# Editing an antibody Fv against a bacterial DUF2007 domain-containing protein

The target, a bacterial DUF2007 domain-containing protein: MALVKPETFDDKEVTMVYVVGRLSEGKRVEQILSAKAIDYAVDIEPYQSRLLGILPVKHEGIGFYVLSAQVDFCRRVLREAGLVQGLVEEDRD

The starting antibody Fv, numbered sequentially along each chain: VH: QVQLQESGPGLVKPSQTLSLTCTVSGYSITSGYDWNWIRQHPGKGLEWIGYIDYDGDTNYNPSLKSRVTISRDTSKNQFSLKLSSVTAADTAVYYCARGGLGSDYWGQGTLVTVSS VL: DVVMTQSPLSLPVTLGQPASISCRSSQSSEEYTEYLYLEWFQQRPGQSPRLLIYGVSRRYSGVPDRFSGSGSGTDFTLKISRVEAEDVGVYYCYQEFEDFSTFGQGTKLEIK

Backbone model:
Amino acid sequence: MALVKPETFDDKEVTMVYVVGRLSEGKRVEQILSAKAIDYAVDIEPYQSRLLGILPVKHEGIGFYVLSAQVDFCRRVLREAGLVQGLVEEDRD
Amino acid sequence: QVQLQESGPGLVKPSQTLSLTCTVSGYSITSGYDWNWIRQHPGKGLEWIGYIDYDGDTNYNPSLKSRVTISRDTSKNQFSLKLSSVTAADTAVYYCARGGLGSDYWGQGTLVTVSS
Amino acid sequence: DVVMTQSPLSLPVTLGQPASISCRSSQSSEEYTEYLYLEWFQQRPGQSPRLLIYGVSRRYSGVPDRFSGSGSGTDFTLKISRVEAEDVGVYYCYQEFEDFSTFGQGTKLEIK
């Protein structure tokens, strides 16, 4: 239903759906996932902000994890809300 | 490397406006992070004043909000503090700092004395 | 308004012994990601503050591993496993919220 501790997802497959570089965007993600009754966990993750016409600047941000079975739904809901900058669209090696 | 340095008058008269500028080198203030002002009274703790973020949005300490303006000059890579209607209670060392996860860049601090 | 309350405010410690500093938020953050923006700063006498711990428990680059952070929700702890003479100073917890930030009152660590 909301922010859960990582051990709530023990024995379950989770996928990162979104990463934010600032708290205000993270609060928006939280509001949307909570309104849909989706449990999520968070952790500090690498984050790249885009610098206009120059190499991205790397720093740390907050990654949002959901059950893998819910990830496609979460991606759609976040995209429809206009949250696209930190959206994680597919698995990466 | 990233460096922050405060500048401005060290002495301000009561009822006037305290004005400080932070000059940033080694990182563009529009590229990320929050750009903070923090103060410390002699012998006391740290007090967050406010920030301007990389998008230019501001947030202020509710106890100071009516007297605080933080602004920036992106062409000079600077951000500034104005604190209006000062009293002796505003005497402090003023720091600028880059805020955000895993960020630890502070100016050396500048003492501002409010004296009648 | 959210208040970060530190305990103790004064902490005399014998060299080589452990030290523990508590920080409590007046706002419950168990349902809010904001708790990950909990940091600990050290201010040595006459110096600017420096970051020790961010993300509740992550040591900043160059911080000795005798410093550790823990906690969740409203209660956070900084521990020093073995206090050294260079650890003298004032320690602050700090938390960023969406529309403001705040420091604890500070804890002065002294060698007795």

All structures and effects described here are computed predictions about the binding interface, and none is measured.

## 1. Light Tyr37 and Gly55

Problem: What happens with aspartate in place of light Tyr37, in CDR-L1, and serine in place of light Gly55, in CDR-L2?

Solution: The predicted effect is strongly negative, so the starting design remains the baseline. Light Tyr37 rests against target Leu23 and Ile62, while light Gly55 only grazes target Ile44. The variant cannot be placed reliably on the target. A charge probably suits that hydrophobic patch poorly, though either edit could be responsible.

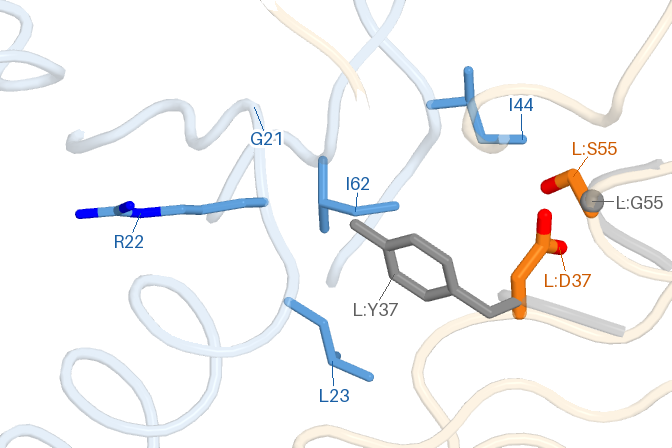
Aspartate and serine (orange) in place of light Tyr37 and Gly55 (gray), overlaid on the earlier pose near target Leu23, Ile44 and Ile62 (blue). In every panel, a dashed line is a polar contact in that particular model; some don't hold up in repeat predictions, and the text doesn't count them.

## 2. Heavy Tyr33

Problem: How does leucine in place of heavy Tyr33, in CDR-H1, fare?

Solution: It has a large negative predicted effect. The tyrosine lies against target His59, and with leucine no dependable binding arrangement emerges. A flat aromatic ring may support the histidine better than a branched side chain can.

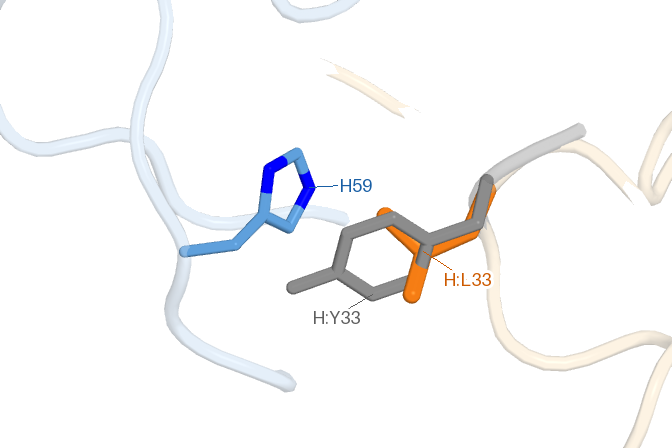
Leucine in place of heavy Tyr33, overlaid on the earlier pose beside target His59.

## 3. Heavy Tyr54 and light Tyr32

Problem: What follows from tryptophan in place of heavy Tyr54, in CDR-H2, with methionine in place of light Tyr32, in CDR-L1?

Solution: The predicted effect is positive, and both edits enter the baseline. Tryptophan keeps the tyrosine's contact with target Arg22, and its larger ring also reaches target His59. Light Tyr32 only brushes the target, whereas methionine makes a backbone hydrogen bond to target Glu30, although light Thr33 stops packing against that glutamate. Either edit, or both, could supply the gain.

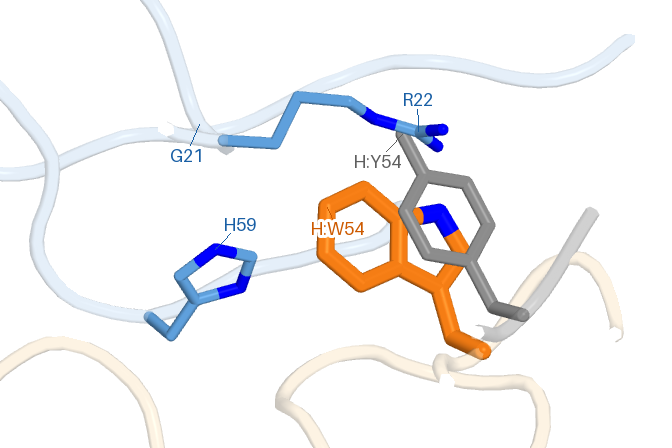
Tryptophan in place of heavy Tyr54, with target Gly21, Arg22 and His59.

## 4. Light Met32 and Tyr54

Problem: What about tryptophan in place of light Met32, plus arginine in place of light Tyr54 in the framework?

Solution: Together their predicted effect is sharply negative. In the baseline, the methionine's backbone bonds to target Glu30, while the tyrosine lies against target Ile44 and hydrogen-bonds to target Glu60. The variant has no trustworthy placement, so crowding of CDR-L1 by the bulky tryptophan is only a possibility.

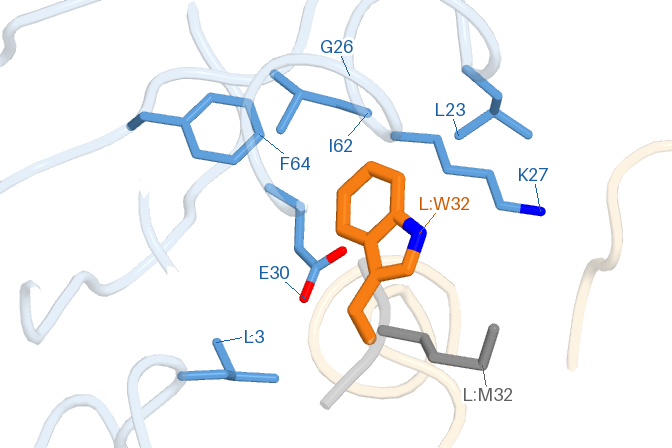
Tryptophan in place of light Met32, with target Leu3, Lys27 and Glu30.

## 5. Heavy Gly32 and light Met32

Problem: How does the design respond to lysine in place of heavy Gly32, in CDR-H1, and phenylalanine in place of light Met32?

Solution: The predicted effect is negative by a wide margin. The glycine skims target Val57 and His59, where a long charged side chain may not fit. Phenylalanine might instead disturb the backbone bond to target Glu30. The modelled complex is too uncertain to distinguish these explanations.

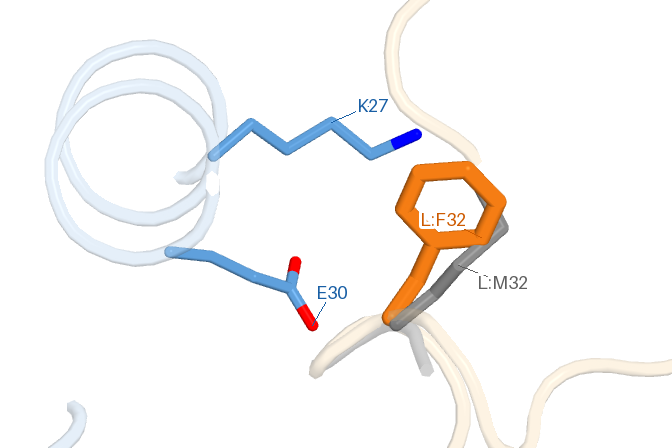
Phenylalanine in place of light Met32, near target Lys27 and Glu30.

## 6. Light Tyr37

Problem: What does asparagine in place of light Tyr37 do?

Solution: This edit alone has a strongly negative predicted effect. The ring covering target Leu23 and Ile62 is gone, and the antibody finds no convincing position. Asparagine is neutral, which suggests that a short polar side chain serves this patch badly even without aspartate's charge.

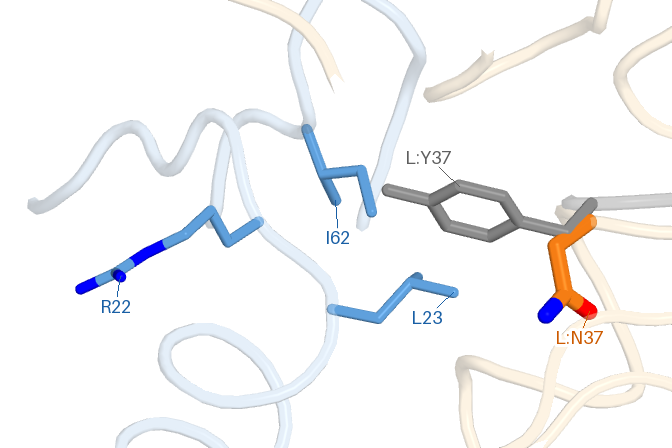
Asparagine in place of light Tyr37, with target Arg22, Leu23 and Ile62.

## 7. Heavy Leu101

Problem: What comes of valine in place of heavy Leu101, in CDR-H3?

Solution: A large negative effect is predicted. Leucine nestles against target Ile44, Glu60, Gly61 and Ile62, all in strands, and the valine variant yields no reliable complex. Valine is also hydrophobic, but it is shorter and branches nearer the backbone, so it probably lacks the reach.

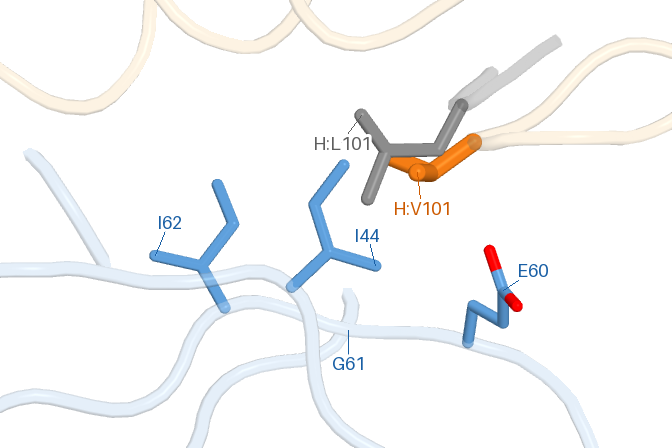
Valine in place of heavy Leu101, with target Ile44, Glu60, Gly61 and Ile62.

## 8. Light Glu31

Problem: How does tyrosine in place of light Glu31, in CDR-L1, fare?

Solution: Its predicted effect is positive, and it joins the baseline. The glutamate hardly engages the target and sits near the like-charged target Glu30. Tyrosine lies along the target helix at Lys27, Glu30 and Gln31, hydrogen-bonding to Gln31. Light Thr33 and Glu96 also gain contact with target Leu23. Better packing and less repulsion plausibly both contribute.

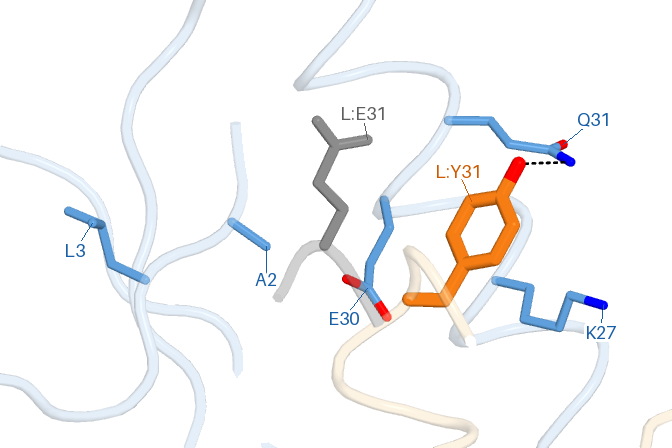
Tyrosine in place of light Glu31, with target Lys27, Glu30 and Gln31.

## 9. Heavy Asp53 and light Tyr37

Problem: What happens with leucine in place of heavy Asp53, in CDR-H2, and phenylalanine in place of light Tyr37?

Solution: The pair's predicted effect is heavily negative. Aspartate forms a salt bridge with target Arg22, which leucine scarcely touches. Phenylalanine preserves the tyrosine's packing against target Leu23 and Ile62, although light Thr33 and Glu96 lose contact with that leucine. The broken charge pair is the likelier cause, but it is not tested alone.

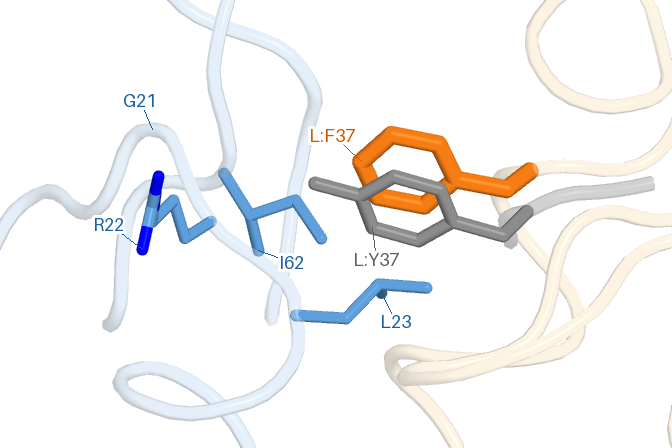
Phenylalanine in place of light Tyr37, with target Arg22, Leu23 and Ile62.

## 10. Light Tyr37 and Tyr54

Problem: What results from leucine in place of light Tyr37 and arginine in place of light Tyr54?

Solution: Here the predicted effect is negative. Leucine still meets target Leu23 and Ile62, as a hydrophobic replacement might. Arginine forms a salt bridge with target Glu60 but gives up the tyrosine's packing there and on target Ile44. The new charge pair apparently fails to repay what the edits cost.

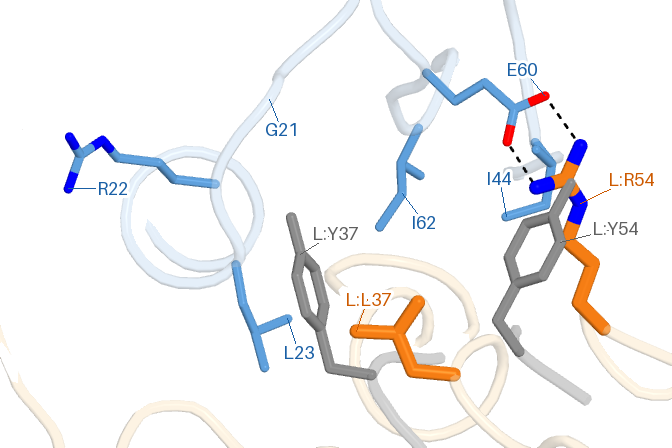
Leucine and arginine in place of light Tyr37 and Tyr54, with target Leu23, Ile44, Glu60 and Ile62.

## 11. Light Thr33

Problem: What does aspartate in place of light Thr33, in CDR-L1, do?

Solution: The effect is predicted to be strongly negative. Threonine sits against target Leu23, Gly26 and Ile62 and hydrogen-bonds to target Glu30. With aspartate, no credible pose remains. Burying a carboxylate in a largely nonpolar pocket, beside another acid, is probably costly.

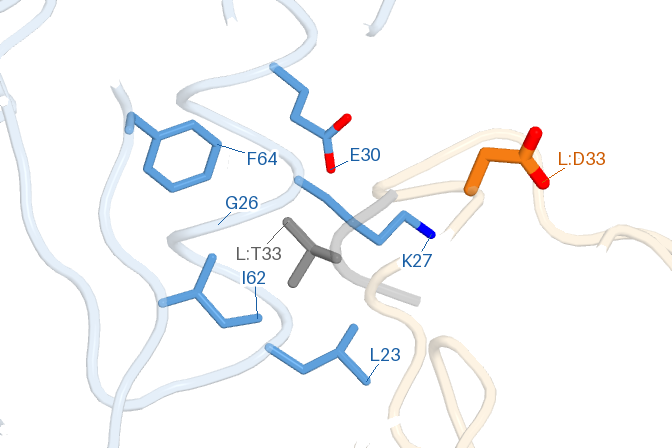
Aspartate in place of light Thr33, overlaid on the earlier pose among target Leu23, Gly26, Glu30 and Ile62.

## 12. Light Tyr54

Problem: How does arginine in place of light Tyr54 fare by itself?

Solution: Alone, it carries a negative predicted effect. Arginine keeps contact with target Ile44 and trades the hydrogen bond to target Glu60 for a salt bridge, while light Arg58 loses its packing on that isoleucine. Stripping water from a charge beside a hydrophobic residue may cost more than the bridge returns.

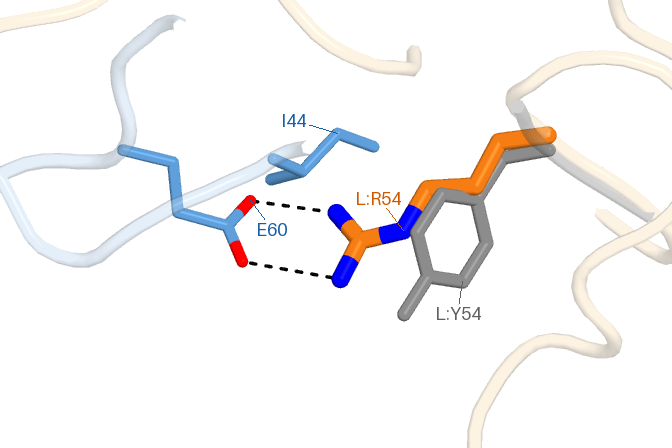
Arginine in place of light Tyr54, with the old binder overlaid on the new pose near target Ile44 and Glu60.

## 13. Light Tyr37 and Tyr54

Problem: What about arginine in place of light Tyr37, with glutamine in place of light Tyr54?

Solution: The predicted effect is large and negative. Arginine touches target Leu23 but no longer Ile62, and glutamine keeps target Ile44 but loses Glu60. The edits are not separated, yet the result agrees with the other polar replacements of light Tyr37, which likely needs a nonpolar face.

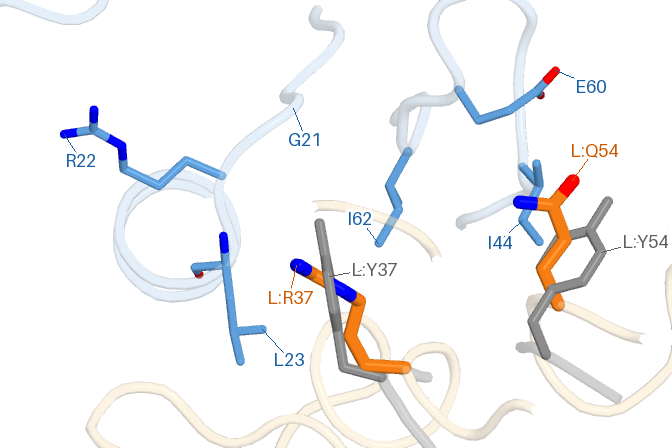
Arginine and glutamine in place of light Tyr37 and Tyr54, with target Leu23, Ile44, Glu60 and Ile62.

## 14. Light Thr33 and Tyr37

Problem: What follows from isoleucine in place of light Thr33 and phenylalanine in place of light Tyr37?

Solution: A negative effect is predicted. Isoleucine loses the side-chain hydrogen bond to target Glu30, keeps the backbone one, and adds packing against target Lys27, Val42 and Phe64. Phenylalanine retains the tyrosine's partners, while light Glu96 loses target Leu23. These contacts do not clearly explain the decline.

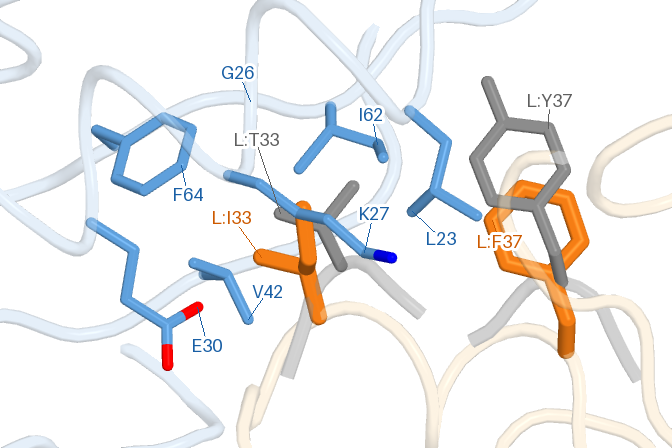
Isoleucine and phenylalanine in place of light Thr33 and Tyr37, with target Leu23, Glu30, Val42, Ile62 and Phe64.

## 15. Light Met32 and Glu34

Problem: How does the design respond to asparagine in place of light Met32 and glutamine in place of light Glu34, both in CDR-L1?

Solution: The predicted effect comes out negative. Asparagine keeps the backbone bond to target Glu30 but exchanges methionine's contact with target Val42 for one with target Leu3. Glutamine packs against target Leu23 and Lys27, with a hydrogen bond to the lysine replacing glutamate's salt bridge. Losing either the charge or the hydrophobic side chain could matter.

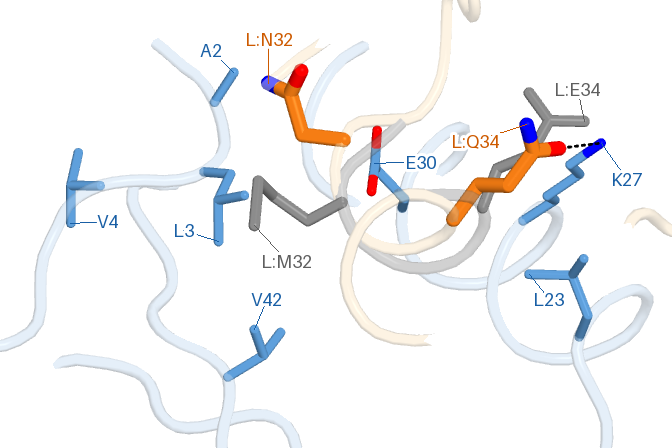
Asparagine and glutamine in place of light Met32 and Glu34, with target Leu3, Lys27, Glu30 and Val42.

## 16. Light Thr33 and Tyr54

Problem: What happens with valine in place of light Thr33 and valine in place of light Tyr54?

Solution: The combined predicted effect is positive, and both edits pass into the baseline. Light Val33 resembles threonine in shape but lacks its hydroxyl. It bonds to target Glu30 only through the backbone and gains contact with target Lys27, Val42 and Phe64. Light Val54 holds on to target Ile44 and releases target Glu60, which heavy Leu101 also leaves. Compact nonpolar side chains seem to suit these surfaces, although neither edit can be credited alone.

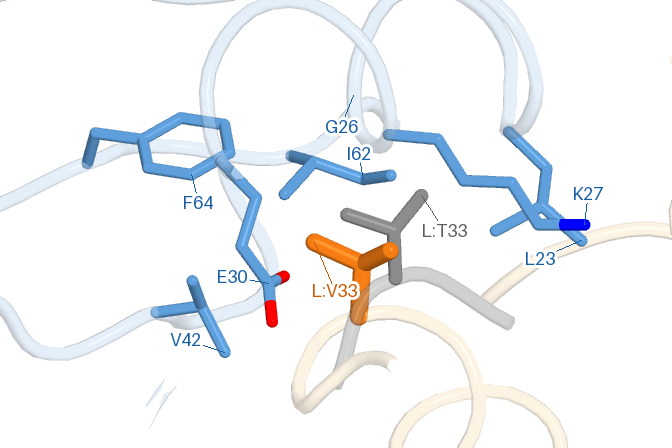
Valine in place of light Thr33, among target Leu23, Gly26, Val42, Ile62 and Phe64.

## 17. Heavy Tyr33 and Trp54

Problem: What results from leucine in place of heavy Tyr33 and tyrosine in place of heavy Trp54?

Solution: Their predicted effect is severely negative. Leucine still touches target His59, but the restored tyrosine reaches only target Arg22. The antibody shifts, heavy Tyr27 loses its hydrogen bond to the backbone of target Lys58, and heavy Leu101 slips from target Gly61 to Glu60. Shrinking both neighbours of the histidine may loosen this side of the interface.

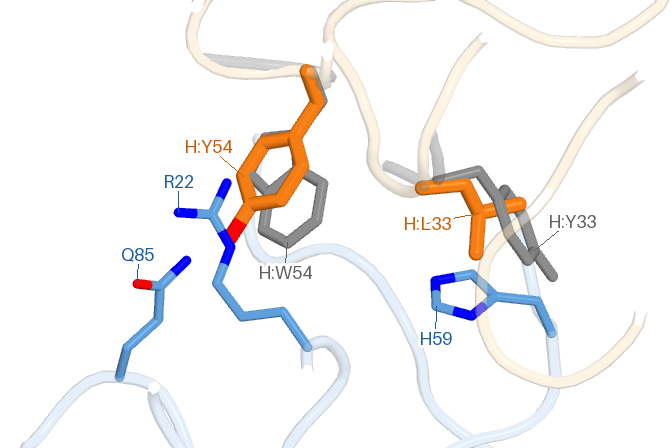
Leucine and tyrosine in place of heavy Tyr33 and Trp54, with the old binder overlaid on the new pose near target Arg22 and His59.

## 18. Heavy Tyr33 and light Glu98

Problem: What comes of leucine in place of heavy Tyr33, with aspartate in place of light Glu98 in CDR-L3?

Solution: The predicted effect is negative. Leucine maintains contact with target His59, but the bond from heavy Tyr27 to target Lys58 again disappears. Aspartate touches target Lys27 without glutamate's salt bridge and loses target Ser24, probably because it is shorter. Both edits may contribute.

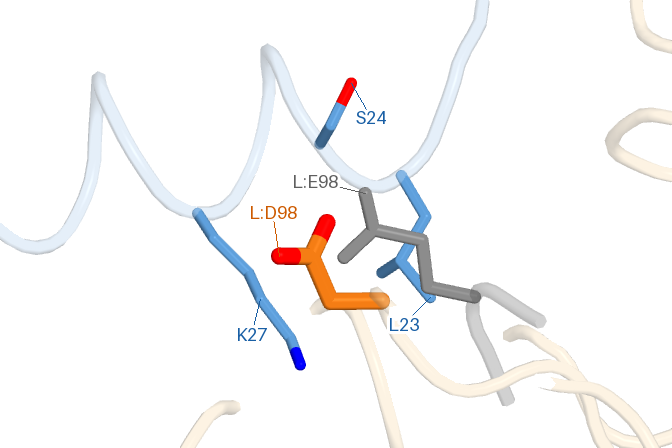
Aspartate in place of light Glu98, with target Leu23, Ser24 and Lys27.

## What this target wants from a binder

The best design is variant 16: VH: QVQLQESGPGLVKPSQTLSLTCTVSGYSITSGYDWNWIRQHPGKGLEWIGYIDWDGDTNYNPSLKSRVTISRDTSKNQFSLKLSSVTAADTAVYYCARGGLGSDYWGQGTLVTVSS VL: DVVMTQSPLSLPVTLGQPASISCRSSQSSEYMVEYLYLEWFQQRPGQSPRLLIVGVSRRYSGVPDRFSGSGSGTDFTLKISRVEAEDVGVYYCYQEFEDFSTFGQGTKLEIK

It carries tryptophan in place of heavy Tyr54 and, in the light chain, tyrosine in place of Glu31, methionine in place of Tyr32, and valine in place of both Thr33 and Tyr54. Against the start, the predicted effect is strongly positive, though confidence in the modelled interface is moderate.

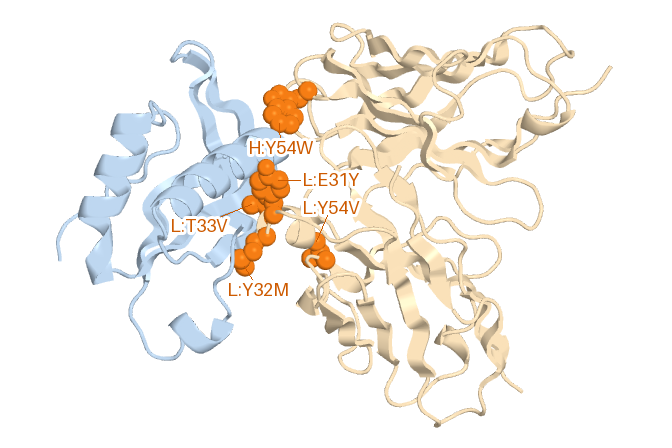
The final complex, with the target pale blue, the binder pale orange and the side chains that differ from the start as orange spheres.

The predictions favor nonpolar cover for the patch around target Leu23, Val42, Ile44 and Ile62. That means a compact valine at light 33, leucine at light 36, tyrosine at light 37 and the reach of leucine at heavy 101. At light 54, valine is accommodated without any bond to target Glu60.

Around this core, they favor tyrosine at light 31 along the target helix, methionine at light 32 beside target Val42, and backbone hydrogen bonds from light 32 and 33 to target Glu30. Aromatic rings at heavy 33 and 54 suit target His59. The best design also pairs heavy Asp55 with target Arg22, light Glu34 and Glu98 with target Lys27, and light Arg58 with target Asp43.

The predictions disfavor aspartate at light 33, charged or small polar residues at light 37, arginine at light 54, leucine at heavy 33 and valine at heavy 101. Less certainly, since the evidence comes from paired edits, they also disfavor bulky rings at light 32, lysine at heavy 32, and removing or shortening the acids at heavy 53, light 34 and light 98.